The target was the DUF6305 domain-containing protein from Pyramidobacter.

Target sequence: MKNFSCLAILIWAVFARGGTPAAELPSLPRVEAPVLITGFGQSQDANLVNILSRRLKIDYEYKLDVPAQDVDWGKYRTVFAVLGCSSSVYCCSFDADSTAIVITRDGRPSPTVSGLSILDESARCSEILAGAKKHGVKVIAMHIGGEPRRLKNSEPFLPFAGDADFVIVRADGNQDGYFTALCAEKNVPLCTIEKTADLKQLIPAMLRP

Starting minibinder: EIEVEPGPTVYLLINQKTLTVLVQVEDKDGNSESFVFYFDSYDEAADKLIELADKVEEGEPLDVSGAEETDEKFNV

The predicted pose of the binder on its target:
Amino acid sequence: MKNFSCLAILIWAVFARGGTPAAELPSLPRVEAPVLITGFGQSQDANLVNILSRRLKIDYEYKLDVPAQDVDWGKYRTVFAVLGCSSSVYCCSFDADSTAIVITRDGRPSPTVSGLSILDESARCSEILAGAKKHGVKVIAMHIGGEPRRLKNSEPFLPFAGDADFVIVRADGNQDGYFTALCAEKNVPLCTIEKTADLKQLIPAMLRP
Amino acid sequence: EIEVEPGPTVYLLINQKTLTVLVQVEDKDGNSESFVFYFDSYDEAADKLIELADKVEEGEPLDVSGAEETDEKFNV
Repeated sequence: MKNFSCLAILIWAVFARGGTPAAELPSLPRVEAPVLITGFGQSQDANLVNILSRRLKIDYEYKLDVPAQDVDWGKYRTVFAVLGCSSSVYCCSFDADSTAIVITRDGRPSPTVSGLSILDESARCSEILAGAKKHGVKVIAMHIGGEPRRLKNSEPFLPFAGDADFVIVRADGNQDGYFTALCAEKNVPLCTIEKTADLKQLIPAMLRP
Repeated sequence: EIEVEPGPTVYLLINQKTLTVLVQVEDKDGNSESFVFYFDSYDEAADKLIELADKVEEGEPLDVSGAEETDEKFNV
């Protein structure tokens, strides 16, 4: 007795996809420009989002460390909140035509993150989230710095992902499932990307009218 | 097909006026190599910078084909 047609189709579909059903990606949110790009932990990863957003010709402003009271909520429909704290000391000598990114690959603890600095930055992040919610501004949290932005100096800022409207993570920063578990608990949609360059497709797709 | 190992520190600099991307790799001893890419548009330069940043984060060799090696250094 041969039950070939239904079974063969099911086997073919699973085998063709490599054993795991594809395309259980969450629906991307529909958000609007203008965008405020800021850092939650002030990682240089926010500067990559800045460079990309200019490349994409998005209507945005980049304000890495803007005090919450200085945010003009009437200007923005969306916040990109880039999670993490850089272990690098920024050089302050850039000319007006240049933007620099410094990437350090060792896991050295950052002595520059003082207890006061963590407290002040955490307060800023909380107040920005509260202001966005109060004014109906959507928050997209982004963790794109990978494993180096999962270390001690970034740790205080990761939970803020759970207070966003949508979360994007690079897979190498979610190997232990932290963001998956947090987003499931907080009922926040999560999208995983493989490379920062994947934002080149995601950001325009989210901003589509 | 020229590749460079990223080392523990990499500087990436995009210049919107000259439409260039400078990449400087440093080893643990402070020895460095610098390469400059020239582009016709900011869009191309930004795309290259983000590609290089992803390669650095992955610890993969950087493709500097088409760049000019330079003694110019990123000043910290």

Every structure and binding effect here was predicted by computer, and none was measured.

With Asn15 to Arg in place, the first candidate was predicted to bind far worse than the starting design. Asn15, on the binder's first strand, had hydrogen-bonded to target Ser98 and rested against target Asp97, whereas arginine only grazed them. A short polar side chain seemed to fit better than a long cationic one, even beside an acid. The starting design remained the template, meaning the best design so far and the basis for the next candidate.

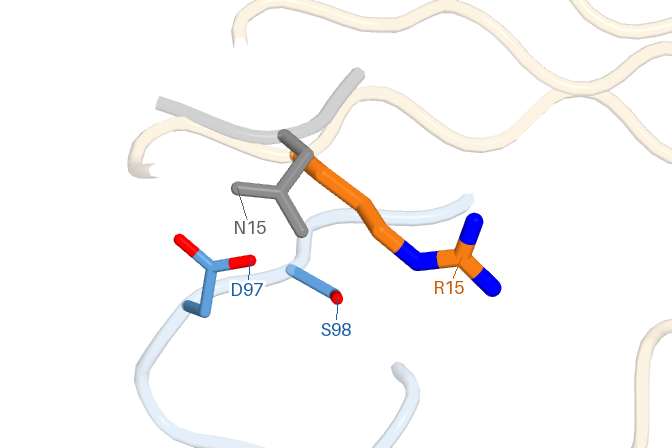
Asn15 to Arg beside target Asp97 and Ser98, with the old side chain gray, the new one orange and target residues blue. The close-ups each come from a single predicted structure, whose polar contacts are dashed; a bond that most other predictions lack is treated as absent in the text.

The binder with Ile14 to Ser was expected to bind far less avidly than the template. Ile14, on the same strand, had made a backbone hydrogen bond to target Thr99 and packed against target Ile51 and Thr99. The serine variant could not be placed reliably, probably because a small hydroxyl side chain cannot supply that hydrophobic packing.

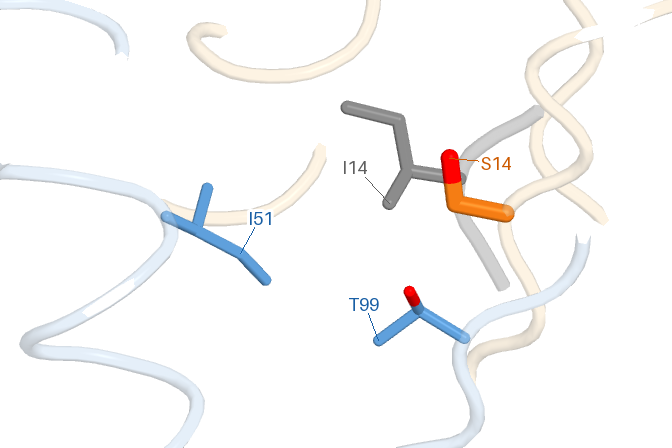
Ile14 to Ser, with target Ile51 and Thr99.

Given Val56 to Leu and Glu58 to Lys, the binder was predicted to bind far worse. In the binder's helix, Val56 had contacted target Ile103 and Arg105, and Glu58 had formed a salt bridge with target Lys195. No dependable binding mode emerged. Crowding by leucine or repulsion between the lysines could each have been responsible.

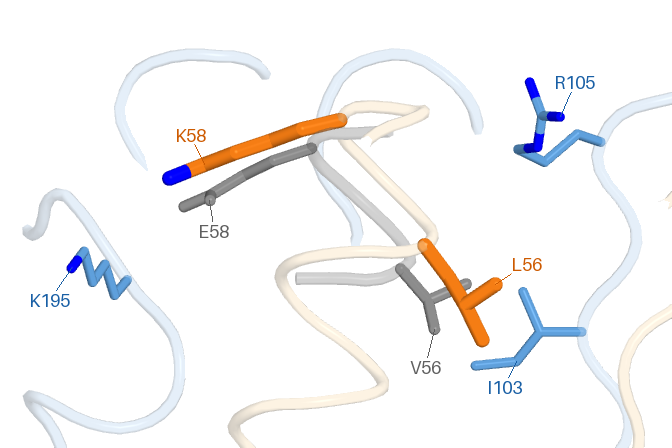
Val56 to Leu and Glu58 to Lys, with target Ile103, Arg105 and Lys195.

With Ala46 to Tyr, modelled binding was much weaker. Ala46 had sat on the helix directly against target Arg55, and the mutant had no convincing bound position. A spot filled by a methyl group plausibly lacked room for an aromatic ring.

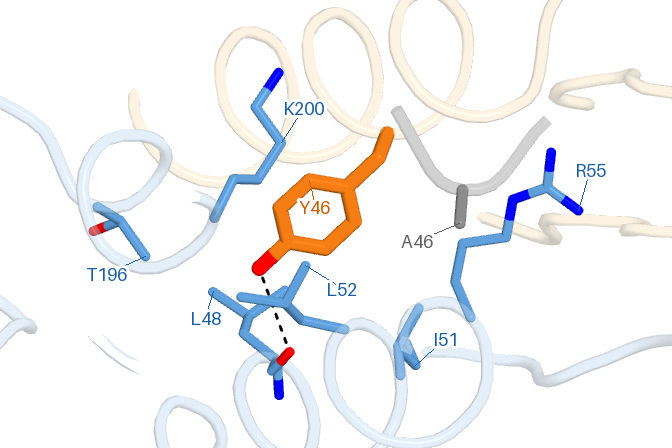
Ala46 to Tyr, with target residues including Ile51, Leu52 and Arg55.

The candidate carrying Asp43 to Trp and Val76 to Met was expected to bind far less tightly than the template. Asp43, on the helix, had formed salt bridges with target Arg55 and Lys57, while the binder's terminal Val76 had no consistent contact. The new complex was too uncertain to interpret. Losing the acid seemed the likelier cause, although neither mutation was tested alone.

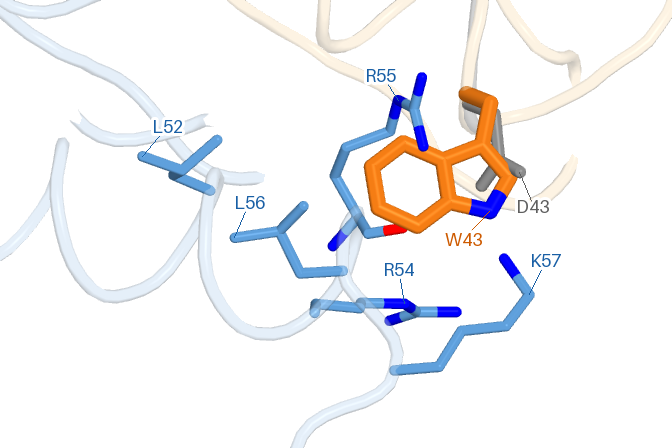
Asp43 to Trp laid onto the earlier design's pose, near target Arg54, Arg55 and Lys57.

When the binder was given Ile50 to Met, its predicted affinity fell sharply. Ile50 had nestled from the helix against target Leu52, Thr196 and Ala197, and the variant gave no trustworthy arrangement. Methionine is also hydrophobic, so the compact, branched shape of isoleucine probably mattered.

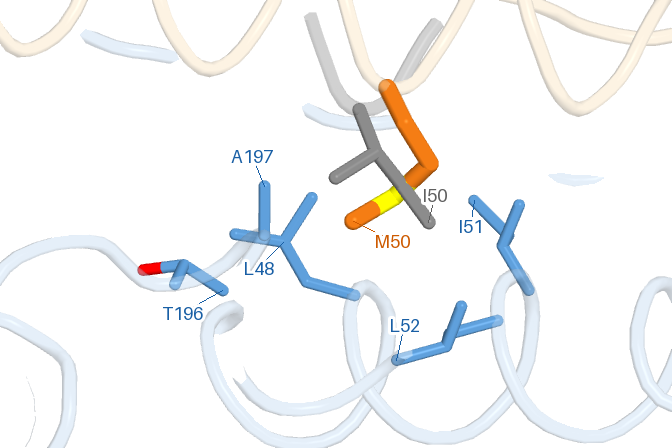
Ile50 to Met, with target residues including Leu52, Thr196 and Ala197.

With Leu13 to Phe in place, computed binding was about the same. Leu13, on the first strand, had leaned on target Ser98, and the ring also reached target Phe94 and Ala100. Elsewhere, binder Pro6 met target Arg105, while binder Glu58 lost its salt bridge to target Lys195. The wider contact brought no net benefit, and the template was unchanged.

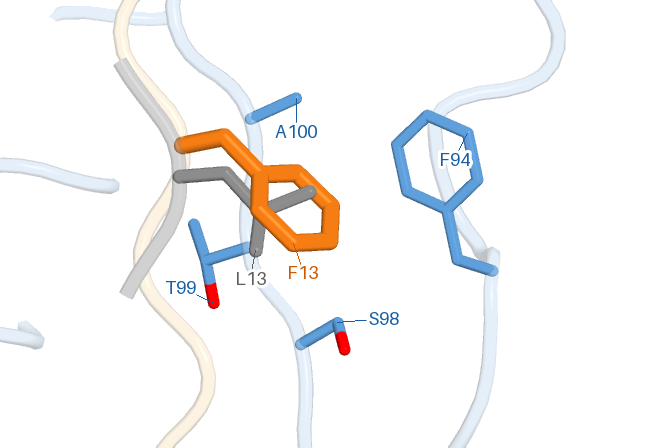
Leu13 to Phe, with target Phe94, Ser98, Thr99 and Ala100.

The binder with Leu13 to Phe and Ile50 to Trp was expected to bind far less avidly than the template, and its placement was unreliable. Since Phe13 alone had been tolerated, suspicion fell on Trp50. Its indole was probably too large for the space that isoleucine had filled against target Leu52, Thr196 and Ala197.

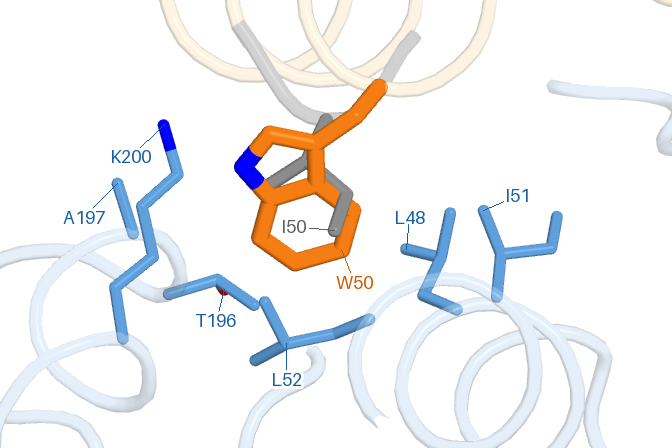
Ile50 to Trp, with target residues including Leu52, Thr196 and Ala197.

Given Thr9 to Glu, the binder was predicted to bind better. Both side chains, early in the first strand, only brushed target Val102, Ile103 and Thr104, and the contact gained lay elsewhere, between binder Pro6 and target Arg105. An acid might suit the nearby target Arg108, but the contacts did not clearly explain the gain. This candidate became the template.

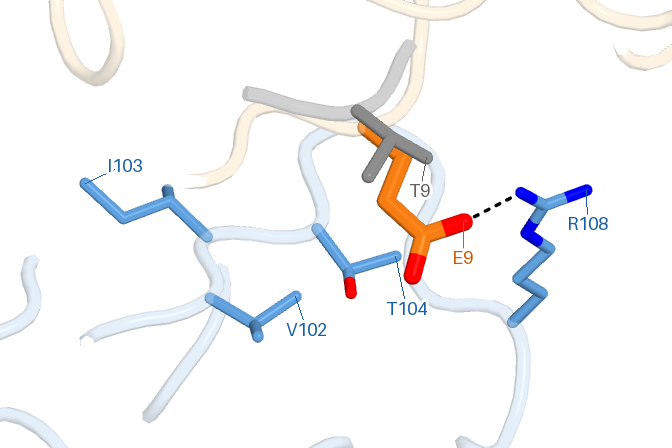
Thr9 to Glu, with target Val102, Ile103, Thr104 and Arg108.

With Leu12 to Ile and Asp47 to Glu, modelled binding was far worse. Leu12 had paired its backbone with target Ile101, and Asp47 on the helix had formed salt bridges with target Arg55 and Lys200. Although both swaps were conservative, no credible complex resulted. Altered branching could have upset the strand's packing, or the longer acid could have misaligned the salt bridges.

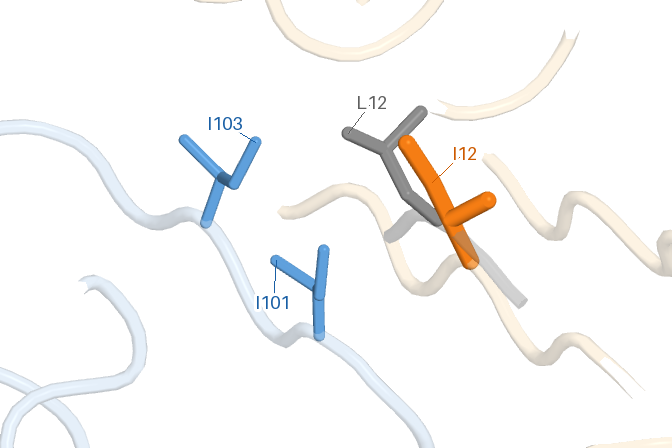
Leu12 to Ile, with target Ile101 and Ile103.

The binder with Tyr11 to Leu was expected to bind about as avidly as the template. Tyr11, on the first strand, had lain against target Val102, which leucine hardly reached. Binder Glu9 gained contact with target Thr104, and binder Tyr42 lost a hydrogen bond to the backbone of target Ile51. The ring appeared dispensable, but the mutation was not carried forward.

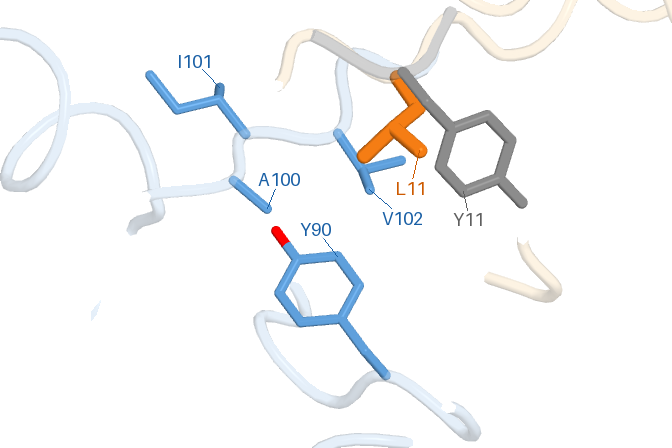
Tyr11 to Leu, with target Tyr90, Ala100, Ile101 and Val102.

When the binder received Ile14 to Val and Leu49 to Ala, predicted binding dropped steeply. Ile14 from the strand and Leu49 from the helix had both pressed on target Ile51, and the variant had no well-defined bound position. Shortening both probably left a hydrophobic gap, though their separate effects were unknown.

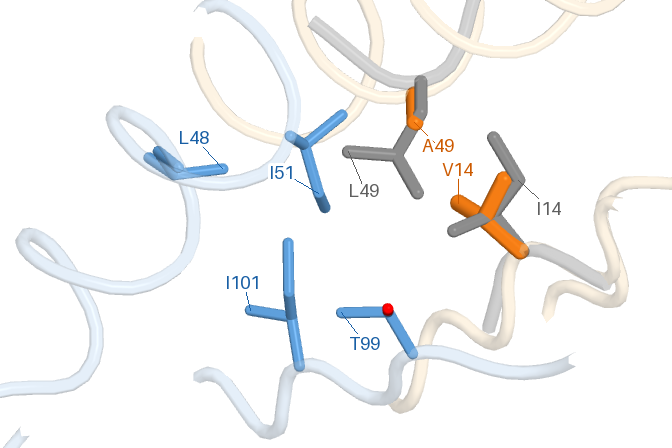
Ile14 to Val and Leu49 to Ala, with target Leu48, Ile51, Thr99 and Ile101.

With Leu13 to Ala and Val56 to Ala in place, the binder was predicted to bind better. In the current template, Leu13 had touched target Phe94, Ser98 and Ala100, and alanine kept Phe94 and Ala100. Ala56 still met target Ile103 and kept its backbone hydrogen bond to target Arg105, but no longer packed against that arginine. Binder Pro6 also left target Arg105, while binder Glu9 gained target Thr104. Smaller side chains may have let the binder settle more comfortably, but neither mutation could be credited alone. Both entered the template.

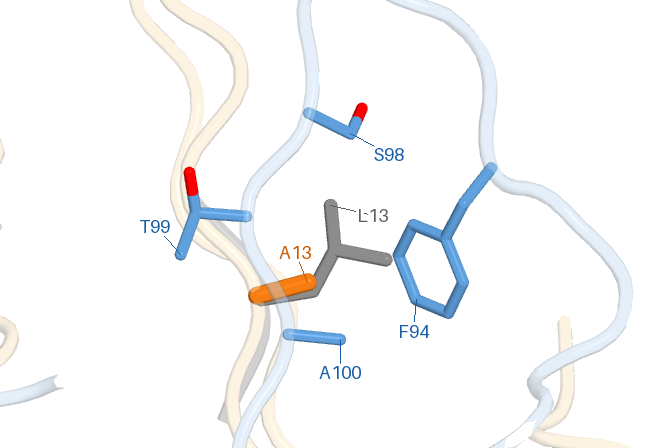
Leu13 to Ala, with target Phe94, Ser98, Thr99 and Ala100.

The candidate with Asn75 to Tyr and Val76 to Phe was expected to bind less tightly than the template. These residues at the binder's tail only skimmed the target around Tyr90, both before and after. The rings added no firm packing, and the contacts offered no clear reason for the loss.

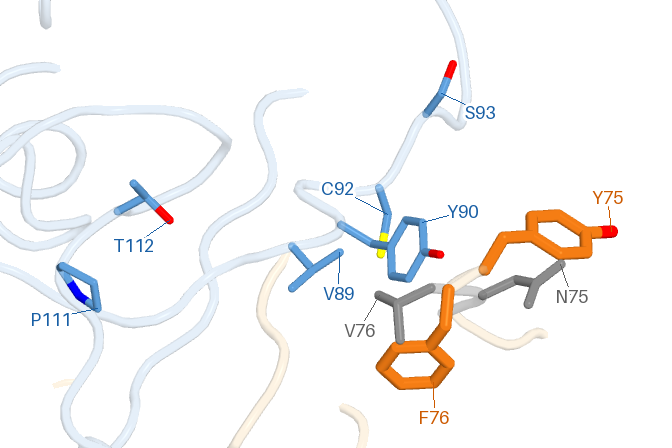
Asn75 to Tyr and Val76 to Phe, near target Tyr90, Cys92 and Ser93.

Given Glu58 to Leu, the binder was predicted to bind much as before. In this template Glu58 made only glancing contact with target Lys195, and leucine was similarly peripheral. Binder Asp54 lost its salt bridge to target Arg170, while binder Glu9 gained one to target Arg108, and binder Pro8 and Asp47 gained packing on target Asp106 and Arg55, respectively. These shifts may have cancelled out, and Glu58 stayed.

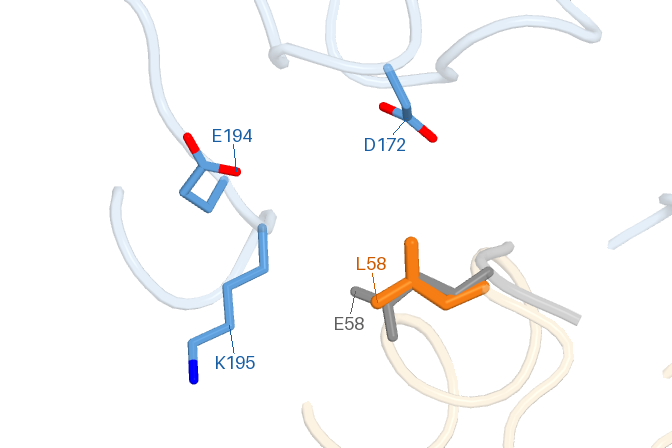
Glu58 to Leu, with target Asp172, Glu194 and Lys195.

With Glu57 to Met, computed binding improved. Glu57, near the end of the helix, had touched target Ile103, Gly145 and Arg170, but lay close to the like charge of target Asp45. Methionine kept the Ile103 and Arg170 contacts, probably relieving the repulsion and offering the isoleucine a more hydrophobic partner. Binder Asp47 also gained packing on target Arg55, while binder Glu9 lost it on target Thr104. This candidate became the template.

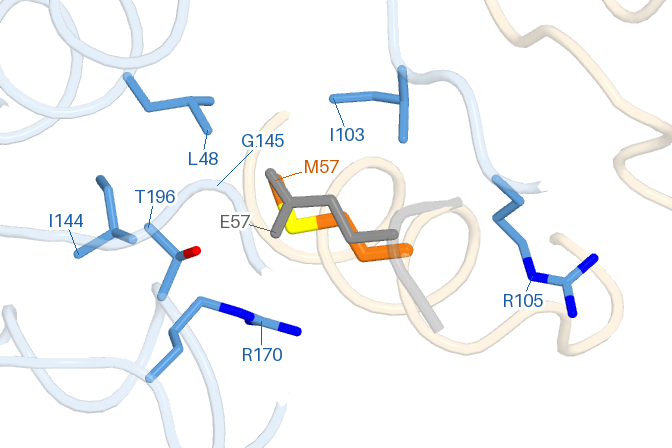
Glu57 to Met, with target residues including Ile103, Gly145 and Arg170.

The binder with Tyr11 to Leu and Ile14 to Leu was expected to bind about as avidly as the template. Leu11 preserved contact with target Tyr90 and Val102, and Leu14 kept both the packing on target Ile51 and the backbone bond to target Thr99. Binder Glu9 gained packing on target Val102, while binder Gln16 lost it on target Arg54. Leucine seemed an adequate substitute at both strand positions, but neither mutation was kept.

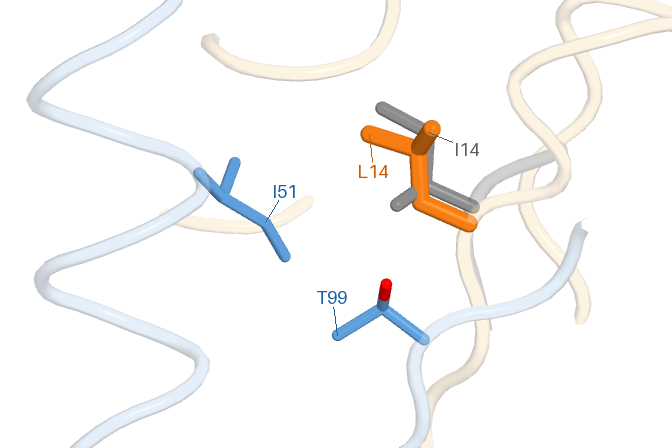
Ile14 to Leu, with target Ile51 and Thr99.

The best design overall carried Thr9 to Glu, Leu13 to Ala, Val56 to Ala and Glu57 to Met, and was predicted to bind far better than the start, with a confidently modelled interface.

Final sequence: EIEVEPGPEVYLAINQKTLTVLVQVEDKDGNSESFVFYFDSYDEAADKLIELADKAMEGEPLDVSGAEETDEKFNV

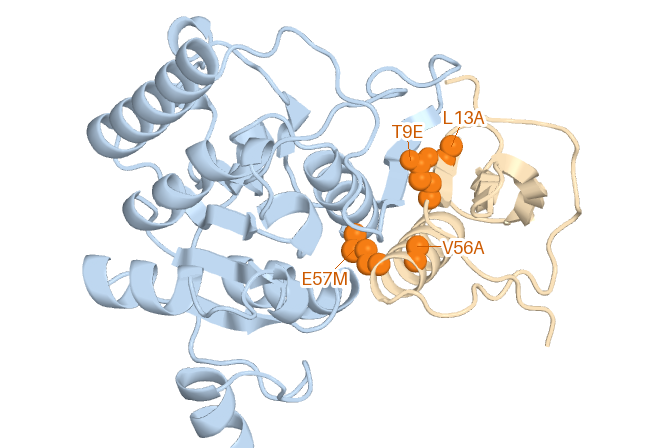
The whole final complex, with the target pale blue, the binder pale orange and side chains that differ from the start as orange spheres.

For this target, the predictions favored a binder that paired a strand with the target's backbone and laid a helix alongside it. Binder positions 8, 10, 12, 14 and 16 supplied backbone hydrogen bonds along the target from Arg105 to Asp97. On that strand, the models preferred glutamate over threonine at 9, isoleucine or leucine at 14 against target Ile51, and the short, polar asparagine at 15. Positions 11 and 13 were more permissive.

On the helix, the favored design kept Asp43 and Asp47 facing target Arg55, Lys57 and Lys200, and Asp54 engaging target Arg170 and Thr196, although Asp54 was never varied. Among them sat a small Ala46, a hydrophobic Leu49 and a branched Ile50. Methionine was preferred to an acid at 57, and alanine at 56 did well together with alanine at 13.

The predictions argued against an aromatic ring at 46, longer or bulkier side chains at 50, serine at 14, arginine at 15 and paired aromatics at 75 and 76. They also cautioned against disturbing the acids at 43 and 47, trimming the hydrophobic residues around target Ile51, or combining Leu56 with Lys58, though that evidence came only from paired mutations.